Reading the interface of a minibinder for a Gilliamella SMI1/KNR4 protein

The starting design is a 69-residue helical minibinder that meets its target, an SMI1/KNR4 family protein from an unclassified Gilliamella, with its second and third helices. Helix 2 lies across the target's Y58, I124 and F126, while helix 3 reaches D108 and D129 with lysines.

Target: MLNKNKFFKCEKQLTNDNLTECENKLGIKIPSSLKQLYLTCNGGNIYQNVCIIDRFPYKFKISKFLAIKYNQAFKNDPDFLLEGIVLEHWNENKLPKTLLPFALDYGDGFLCINIDTGAIYQYIRFAWDTTLSKEQNFEKIVFIYLIHWENSWIV

Starting binder: SLSDDIQEVLKEAKKFKNFEEARKYIIHMFSQILSDLKEEFDLKELKKYLKKNMKKTISEVEKYIKENQ

Here is the predicted structure of the unmutated complex.
Amino acid sequence: MLNKNKFFKCEKQLTNDNLTECENKLGIKIPSSLKQLYLTCNGGNIYQNVCIIDRFPYKFKISKFLAIKYNQAFKNDPDFLLEGIVLEHWNENKLPKTLLPFALDYGDGFLCINIDTGAIYQYIRFAWDTTLSKEQNFEKIVFIYLIHWENSWIV
Amino acid sequence: SLSDDIQEVLKEAKKFKNFEEARKYIIHMFSQILSDLKEEFDLKELKKYLKKNMKKTISEVEKYIKENQ
Repeated sequence: MLNKNKFFKCEKQLTNDNLTECENKLGIKIPSSLKQLYLTCNGGNIYQNVCIIDRFPYKFKISKFLAIKYNQAFKNDPDFLLEGIVLEHWNENKLPKTLLPFALDYGDGFLCINIDTGAIYQYIRFAWDTTLSKEQNFEKIVFIYLIHWENSWIV
Repeated sequence: SLSDDIQEVLKEAKKFKNFEEARKYIIHMFSQILSDLKEEFDLKELKKYLKKNMKKTISEVEKYIKENQ
């Protein structure tokens, strides 16, 4: 279960209708545990933001969650909302539709969840190799599997 | 130093037996270096420098692992 008191600087609270509106706009279903997180705290920072995953010899860090619908500081500009960021990356062919960004990492990238499986990936955008195909970048370069959502420190 | 950080990544990546895993380690570690230093350098130049060195590190480790299989 998510630690509901881990988050701070959340945006305006979402309703189930707001989440359904987002799903319709994107043409996807958001995993129910991630929807529960957004109903508890829309966006925001997380206090315990470091995880050590035994399979890797390094730490994984999470920064700010991407807010949906509301971002007061930027007057709800889609460029600073989950849905706008997702649509932009899809339109630029830089993100597969099965991976949904939901948080920023500290390395100028995102954490993404596979909406079908719950697998969490680090998306390291600066590593994109323009000499390789989109498919090669997705498979070999920019996405690093971390952990399944149900086993993460987030849940 | 930045050069020392890159050499450490190279040293550790050579310990991998599987190149696919080594490549992902290298990419992640360069992302960490970027995160640690992004406020100390011009961000555009730092990204350019790190991306160049990341590609070099990946290539060197690929050669090393294949030669030691």

Every structure and outcome here comes from computer prediction, with nothing measured. Each step mutates the parent, the best design so far. Mutations are always in the binder, and the partners they touch are the target's.

Step 1. Would you keep K24D, K38H, L43F and M54L? In helix 2, K24 touches I144 and K38 grazes Y106. In helix 3, L43 has no steady partner and M54 rests on A127.

Result: Keep them; predicted binding improves, making this the parent. D24 forms a salt bridge with R55 and touches F56 and F143. H38 settles against Y106, F43 reaches D108, and L54 adds F126. Charge pairing and fuller packing may both help, though no mutation is isolated.

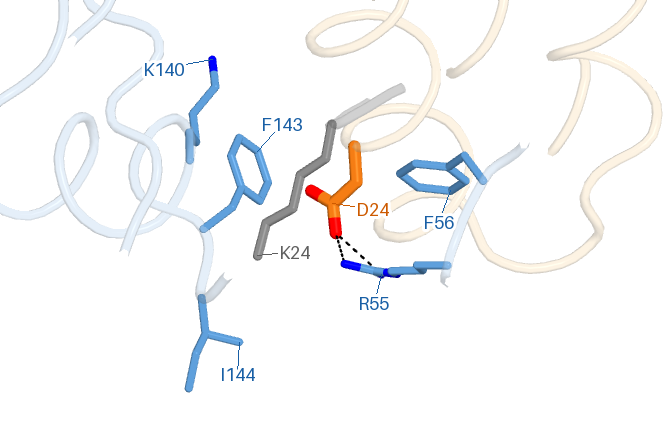
K24D near the target's R55, F56 and F143, with the old side chain gray, the new one orange and target residues blue. Throughout, dashed lines are the polar contacts of just the one model drawn; the text counts only contacts that most of the models share.

Step 2. Is binding preserved with E20K? E20, in helix 2, sits near the similarly charged E139.

Result: Preserved and greatly improved, the model predicts. K20 forms a salt bridge with E139, probably turning repulsion into attraction. This becomes the parent.

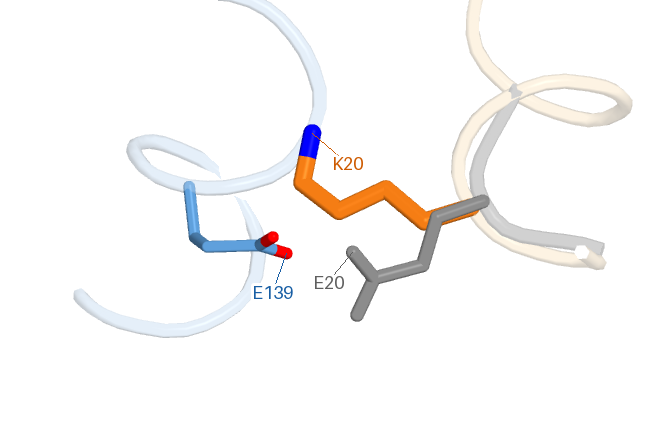
E20K beside the target's E139.

Step 3. R23Q: good idea or bad idea? R23, in helix 2, pairs with E139 and leans on K140.

Result: Bad idea; predicted binding drops sharply, and the model cannot place the binder reliably. Glutamine may lack the reach and charge that suit this spot.

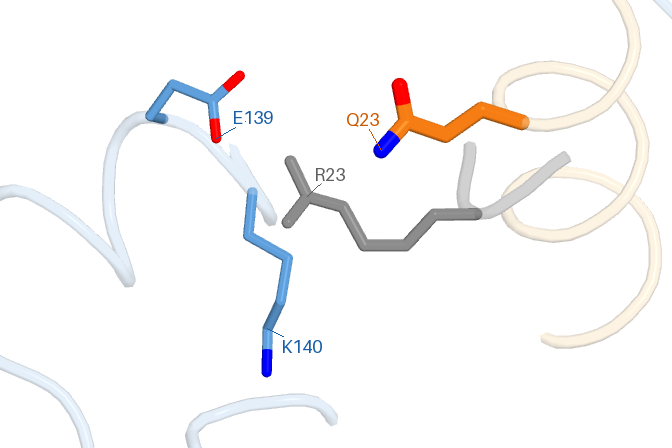
R23Q overlaid on the parent's pose, with the target's E139 and K140.

Step 4. Would you keep Q32M? Q32, in helix 2, touches Y58 and hydrogen-bonds to the K59 backbone.

Result: Drop it; predicted binding suffers badly and the pose becomes uncertain. Methionine is similar in size but lacks the amide, so that hydrogen bond probably matters.

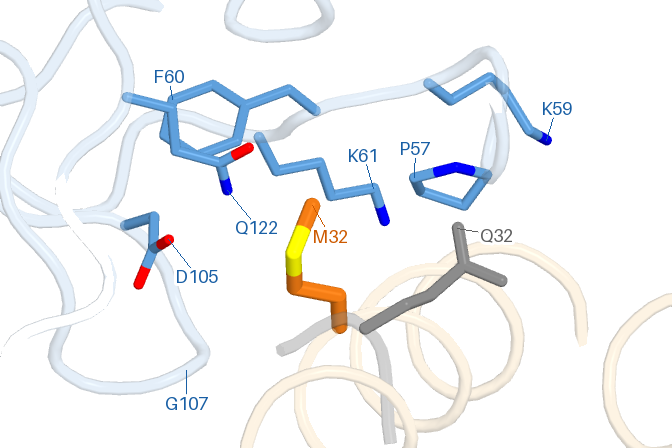
Q32M near the target's K59, F60 and K61.

Step 5. Does binding survive H28P? H28, midway along helix 2, touches F56, Y58, I124 and F143.

Result: Yes, predicted binding is essentially preserved, and the parent stays. P28 keeps all but F56, while binder D24 loses R55 and F56. Proline often strains a helix, but its ring may suit this hydrophobic patch well enough to compensate.

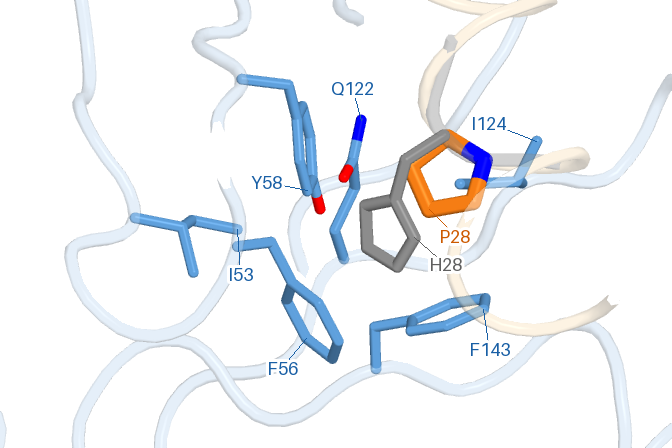
H28P among the target's F56, Y58, I124 and F143.

Step 6. Is I27V a good idea? I27, in helix 2, contacts I124, A127, K140 and F143.

Result: Neither good nor bad; predicted binding holds steady, so the parent stays. V27 retains I124 and F143, perhaps the contacts that count most. Binder K20 and R23 lose their bridges to E139, suggesting those are dispensable.

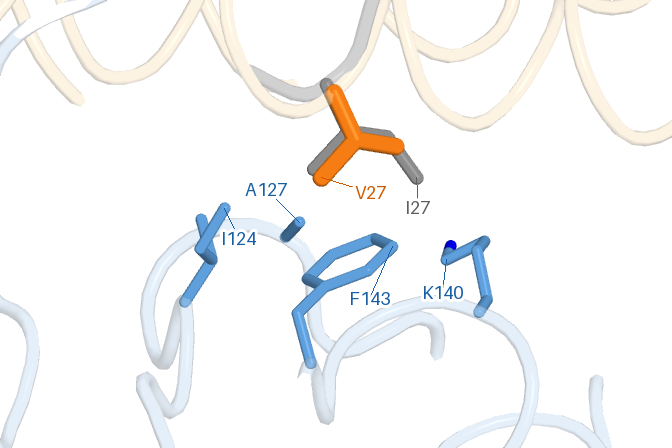
I27V with the target's I124, A127, K140 and F143.

Step 7. Keep or drop I27V, M29L, K47I and L50Q? I27 sits as before, and M29 skims P57 and Y58. In helix 3, K47 bridges to D108 and touches F126, which L50 only brushes.

Result: Drop them; predicted binding is far worse, with no dependable pose. Since I27V alone is tolerated, suspicion falls on the others, perhaps the loss of K47's charge.

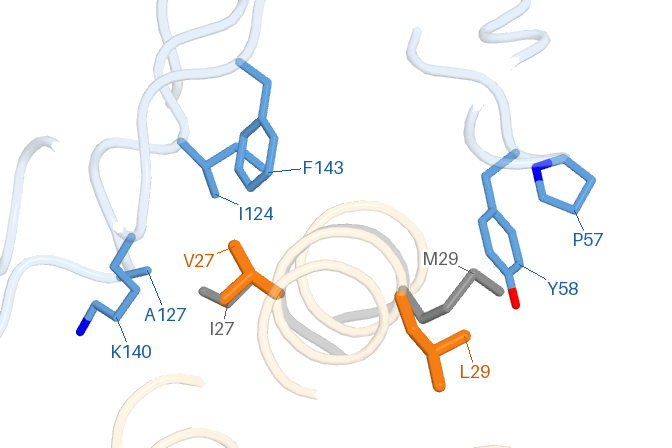
I27V and M29L near the target's P57, Y58, I124 and F143.

Step 8. Is binding preserved with F30Y, Q32K, L50E and K55E? F30 rests against F126, L50 grazes it, Q32 holds Y58 and the K59 backbone, and K55 in helix 3 pairs with D129.

Result: No, predicted binding is much reduced. Y30 and E50 only skim F126, and K32 loses the backbone bond. E55 finds K140 but puts a negative charge beside D129. Any of these could contribute.

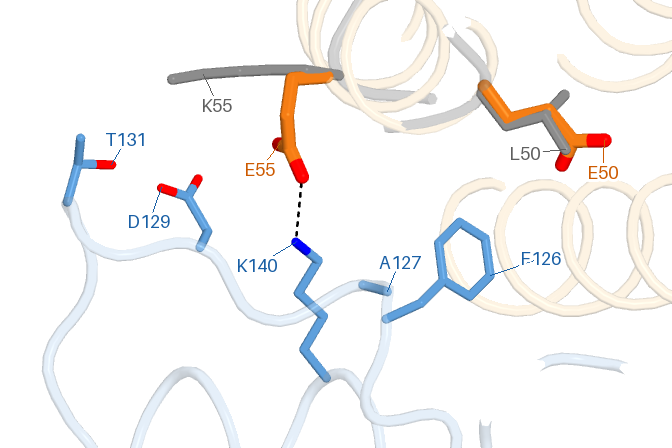
K55E and L50E near the target's F126, D129 and K140.

Step 9. What about K20E, D24S, H38A and S59D: good or bad? K20 pairs with E139, D24 pairs with R55, and H38 touches Y106. S59, in helix 3, has no lasting contact.

Result: Bad; predicted binding falls steeply, with no trustworthy pose. Reversing step 2 probably restores the repulsion with E139, though the other mutations may add to the loss.

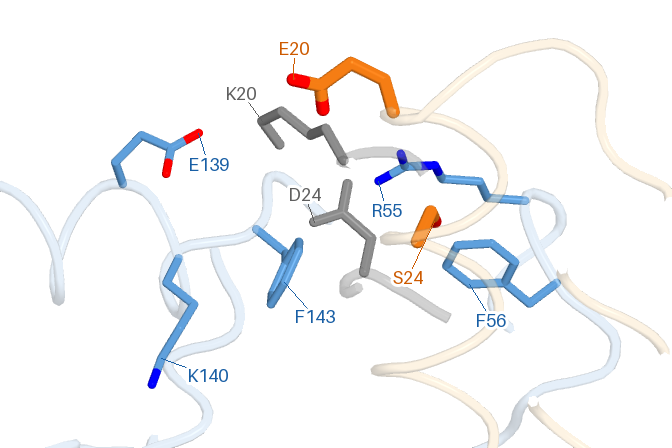
D24S and K20E overlaid on the parent's pose, near the target's R55, F56 and E139.

Step 10. Would you keep E21D, R23L, D24V and F43N? E21 brushes R55 and F56, R23 and D24 pair with E139 and R55 respectively, and F43 touches D108.

Result: Drop them; predicted binding suffers heavily and the placement is unreliable. Losing R23 is a plausible cause, given step 3, but is not isolated here.

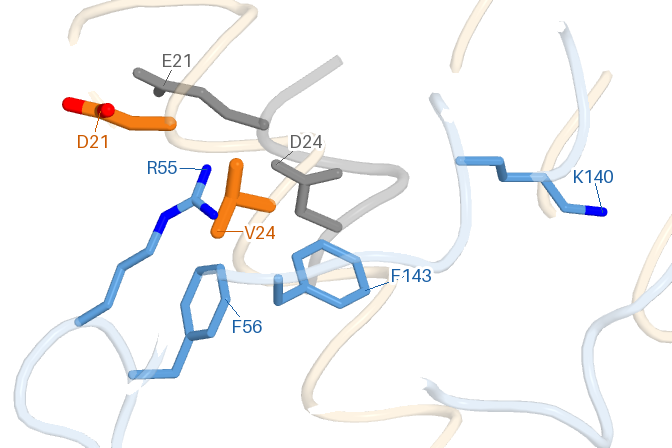
D24V and E21D overlaid on the parent's pose, near the target's R55, F56 and F143.

Step 11. Does binding hold with R23K, D24R, L34W and H38F? R23 and D24 make those same salt bridges. Further along helix 2, L34 fits against G107 and F126, and H38 against Y106.

Result: No, it is predicted to be far weaker, and no convincing pose emerges. Arginine at 24 might repel R55, and tryptophan might crowd the site at 34.

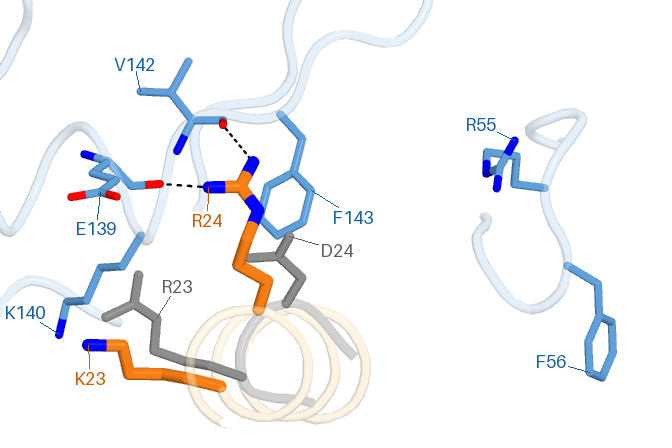
D24R and R23K near the target's R55, E139 and K140.

Step 12. E8K, H28P and S35Q: good idea or bad idea? E8, in helix 1, has no steady partner. H28 occupies the patch around Y58, and S35 in helix 2 touches Y106.

Result: Good idea; predicted affinity rises, giving a new parent. Q35 spreads over F60, D105, Y106 and G107 and hydrogen-bonds to the K61 backbone. Binder F43 gains G107, while the bridges to E139 disappear. With K8 making no steady contact and H28P neutral alone, glutamine's longer reach is the likeliest explanation, though it is never tested alone.

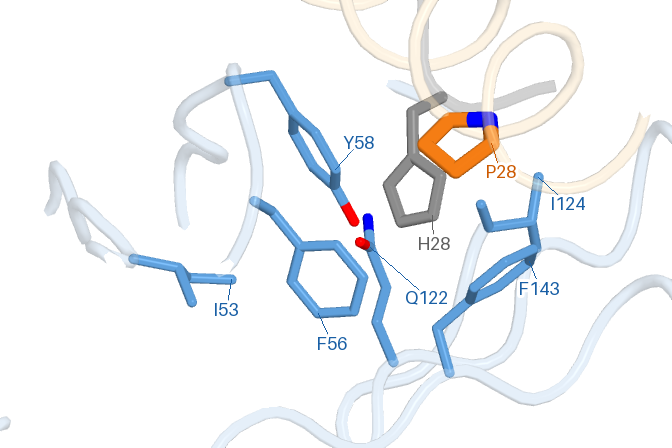
H28P with the target's F56, Y58, I124 and F143.

Step 13. Keep or drop M29Y, Q35K, F43N and K47R? M29 skims P57 and Y58, Q35 bonds to the K61 backbone, F43 covers G107 and D108, and K47 contacts D108 and F126.

Result: Drop them; predicted binding is far poorer. Y29 reaches F56, and K35 bridges to D105 and bonds to the K59 backbone instead. But N43 loses steady contact, R47 keeps only D108, and binder K55 releases D129. The new contacts apparently cannot repay these losses.

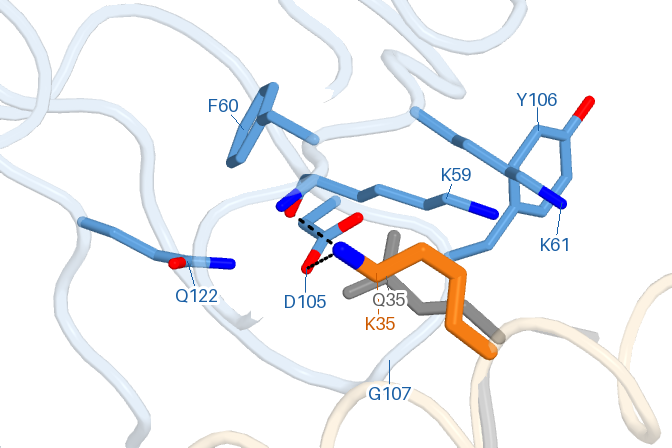
Q35K near the target's K59, K61, D105 and G107.

Step 14. Is binding preserved with D24N, L50N and K51Q? D24 now touches F143, L50 grazes F126, and K51 in helix 3 hydrogen-bonds to the W128 backbone.

Result: No, predicted binding is reduced. N24 and N50 keep similar contacts, Q51 bonds to the F126 backbone instead, and binder K20 regains its bridge to E139. These shifts do not clearly explain the decline.

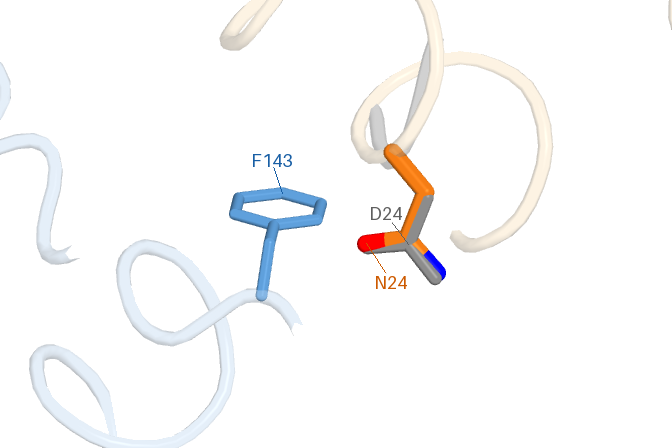
D24N beside the target's F143.

Step 15. Are P28H, S31K, Q35S and F43L a good idea? P28 touches Y58, I124 and F143, and nearby S31 touches I124. Q35 spans F60, K61 and the D105 to G107 stretch, with F43 against G107 and D108.

Result: Bad idea; predicted binding drops a long way. H28 and K31 hydrogen-bond to Q122, and K31 pairs with D105. However, S35 retreats to Y106 and L43 has no steady partner, losses that may outweigh the added polar bonds.

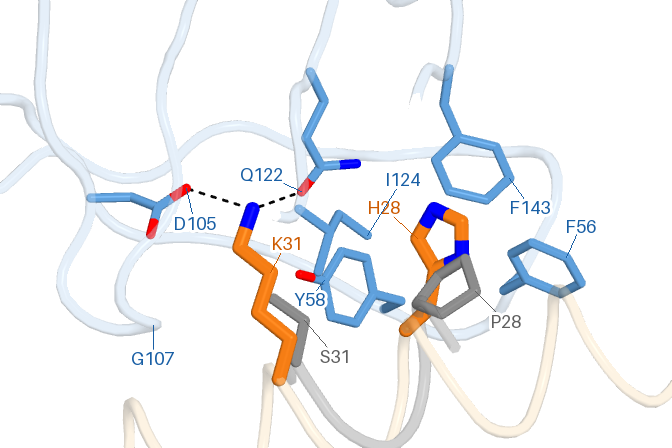
P28H and S31K near the target's Y58, D105, Q122 and I124.

Step 16. Would you keep Y25M, F30V and K51F? In helix 2, Y25 rests on P57 and F30 now just brushes F126. K51 bonds to the W128 backbone.

Result: Drop them; predicted binding suffers greatly, leaving the pose in doubt. Phenylalanine's side chain cannot make lysine's hydrogen bond, and removing the aromatics in helix 2 may loosen packing.

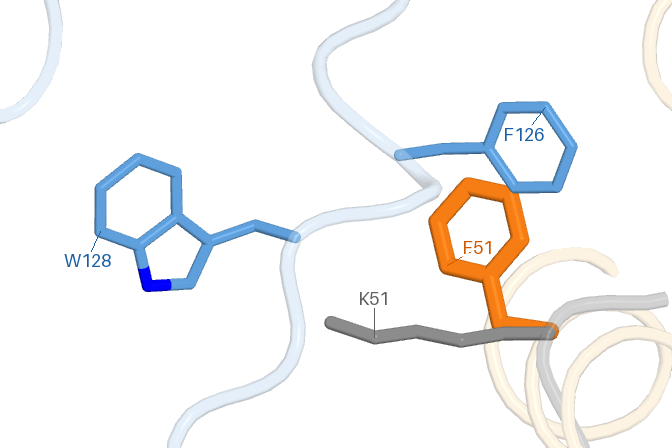
K51F overlaid on the parent's pose, with the target's F126 and W128.

Step 17. Does binding survive P28R, Q35S, H38A and L54E? P28 sits among Y58, I124 and F143, Q35 bonds to the K61 backbone, H38 touches Y106, and L54 lies against F126 and A127.

Result: No, predicted binding is greatly reduced, without a credible pose. Charges at 28 and 54 probably suit their hydrophobic surroundings poorly, and the smaller residues at 35 and 38 offer less surface.

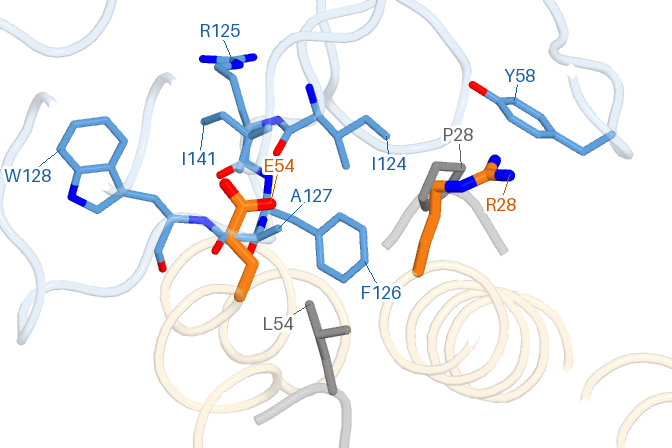
P28R and L54E overlaid on the parent's pose, near the target's Y58, I124, F126 and A127.

The best design overall comes from step 12 and carries E8K, E20K, K24D, H28P, S35Q, K38H, L43F and M54L. Its modelled interface is confident, and it is predicted to bind far better than the start.

Final binder: SLSDDIQKVLKEAKKFKNFKEARDYIIPMFSQILQDLHEEFDFKELKKYLKKNLKKTISEVEKYIKENQ

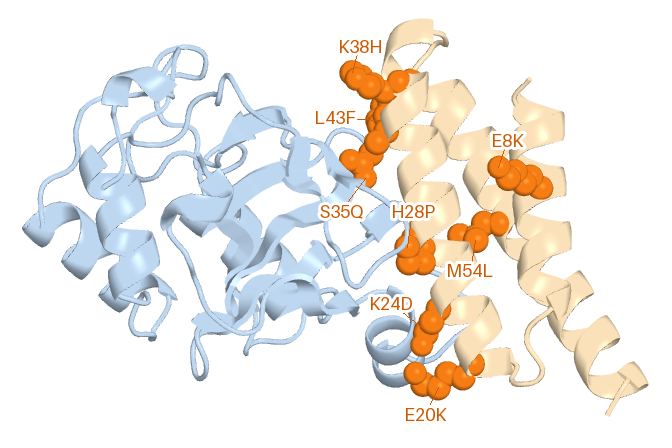
The final complex, with the target pale blue, the binder pale orange and side chains that differ from the start as orange spheres.

So what does this target want? The predictions favor a hydrophobic center, with isoleucine or valine at binder position 27 against I124 and F143, proline or histidine at 28 beside Y58, and leucines at 34 and 54 on F126. Single mutations give the firmest support to lysine over glutamate at 20, arginine over glutamine at 23, and glutamine over methionine at 32, where it bonds to the K59 backbone.

Combined mutations more tentatively favor Q35 reaching the K61 backbone, D24 and H38 along helix 2, F43 over G107 and D108, and lysines at 47, 51 and 55 for D108, the W128 backbone and D129. The predictions argue against placing acids near the target's E139 or D129, putting charges into the hydrophobic center, or giving up established packing and backbone hydrogen bonds to gain a salt bridge.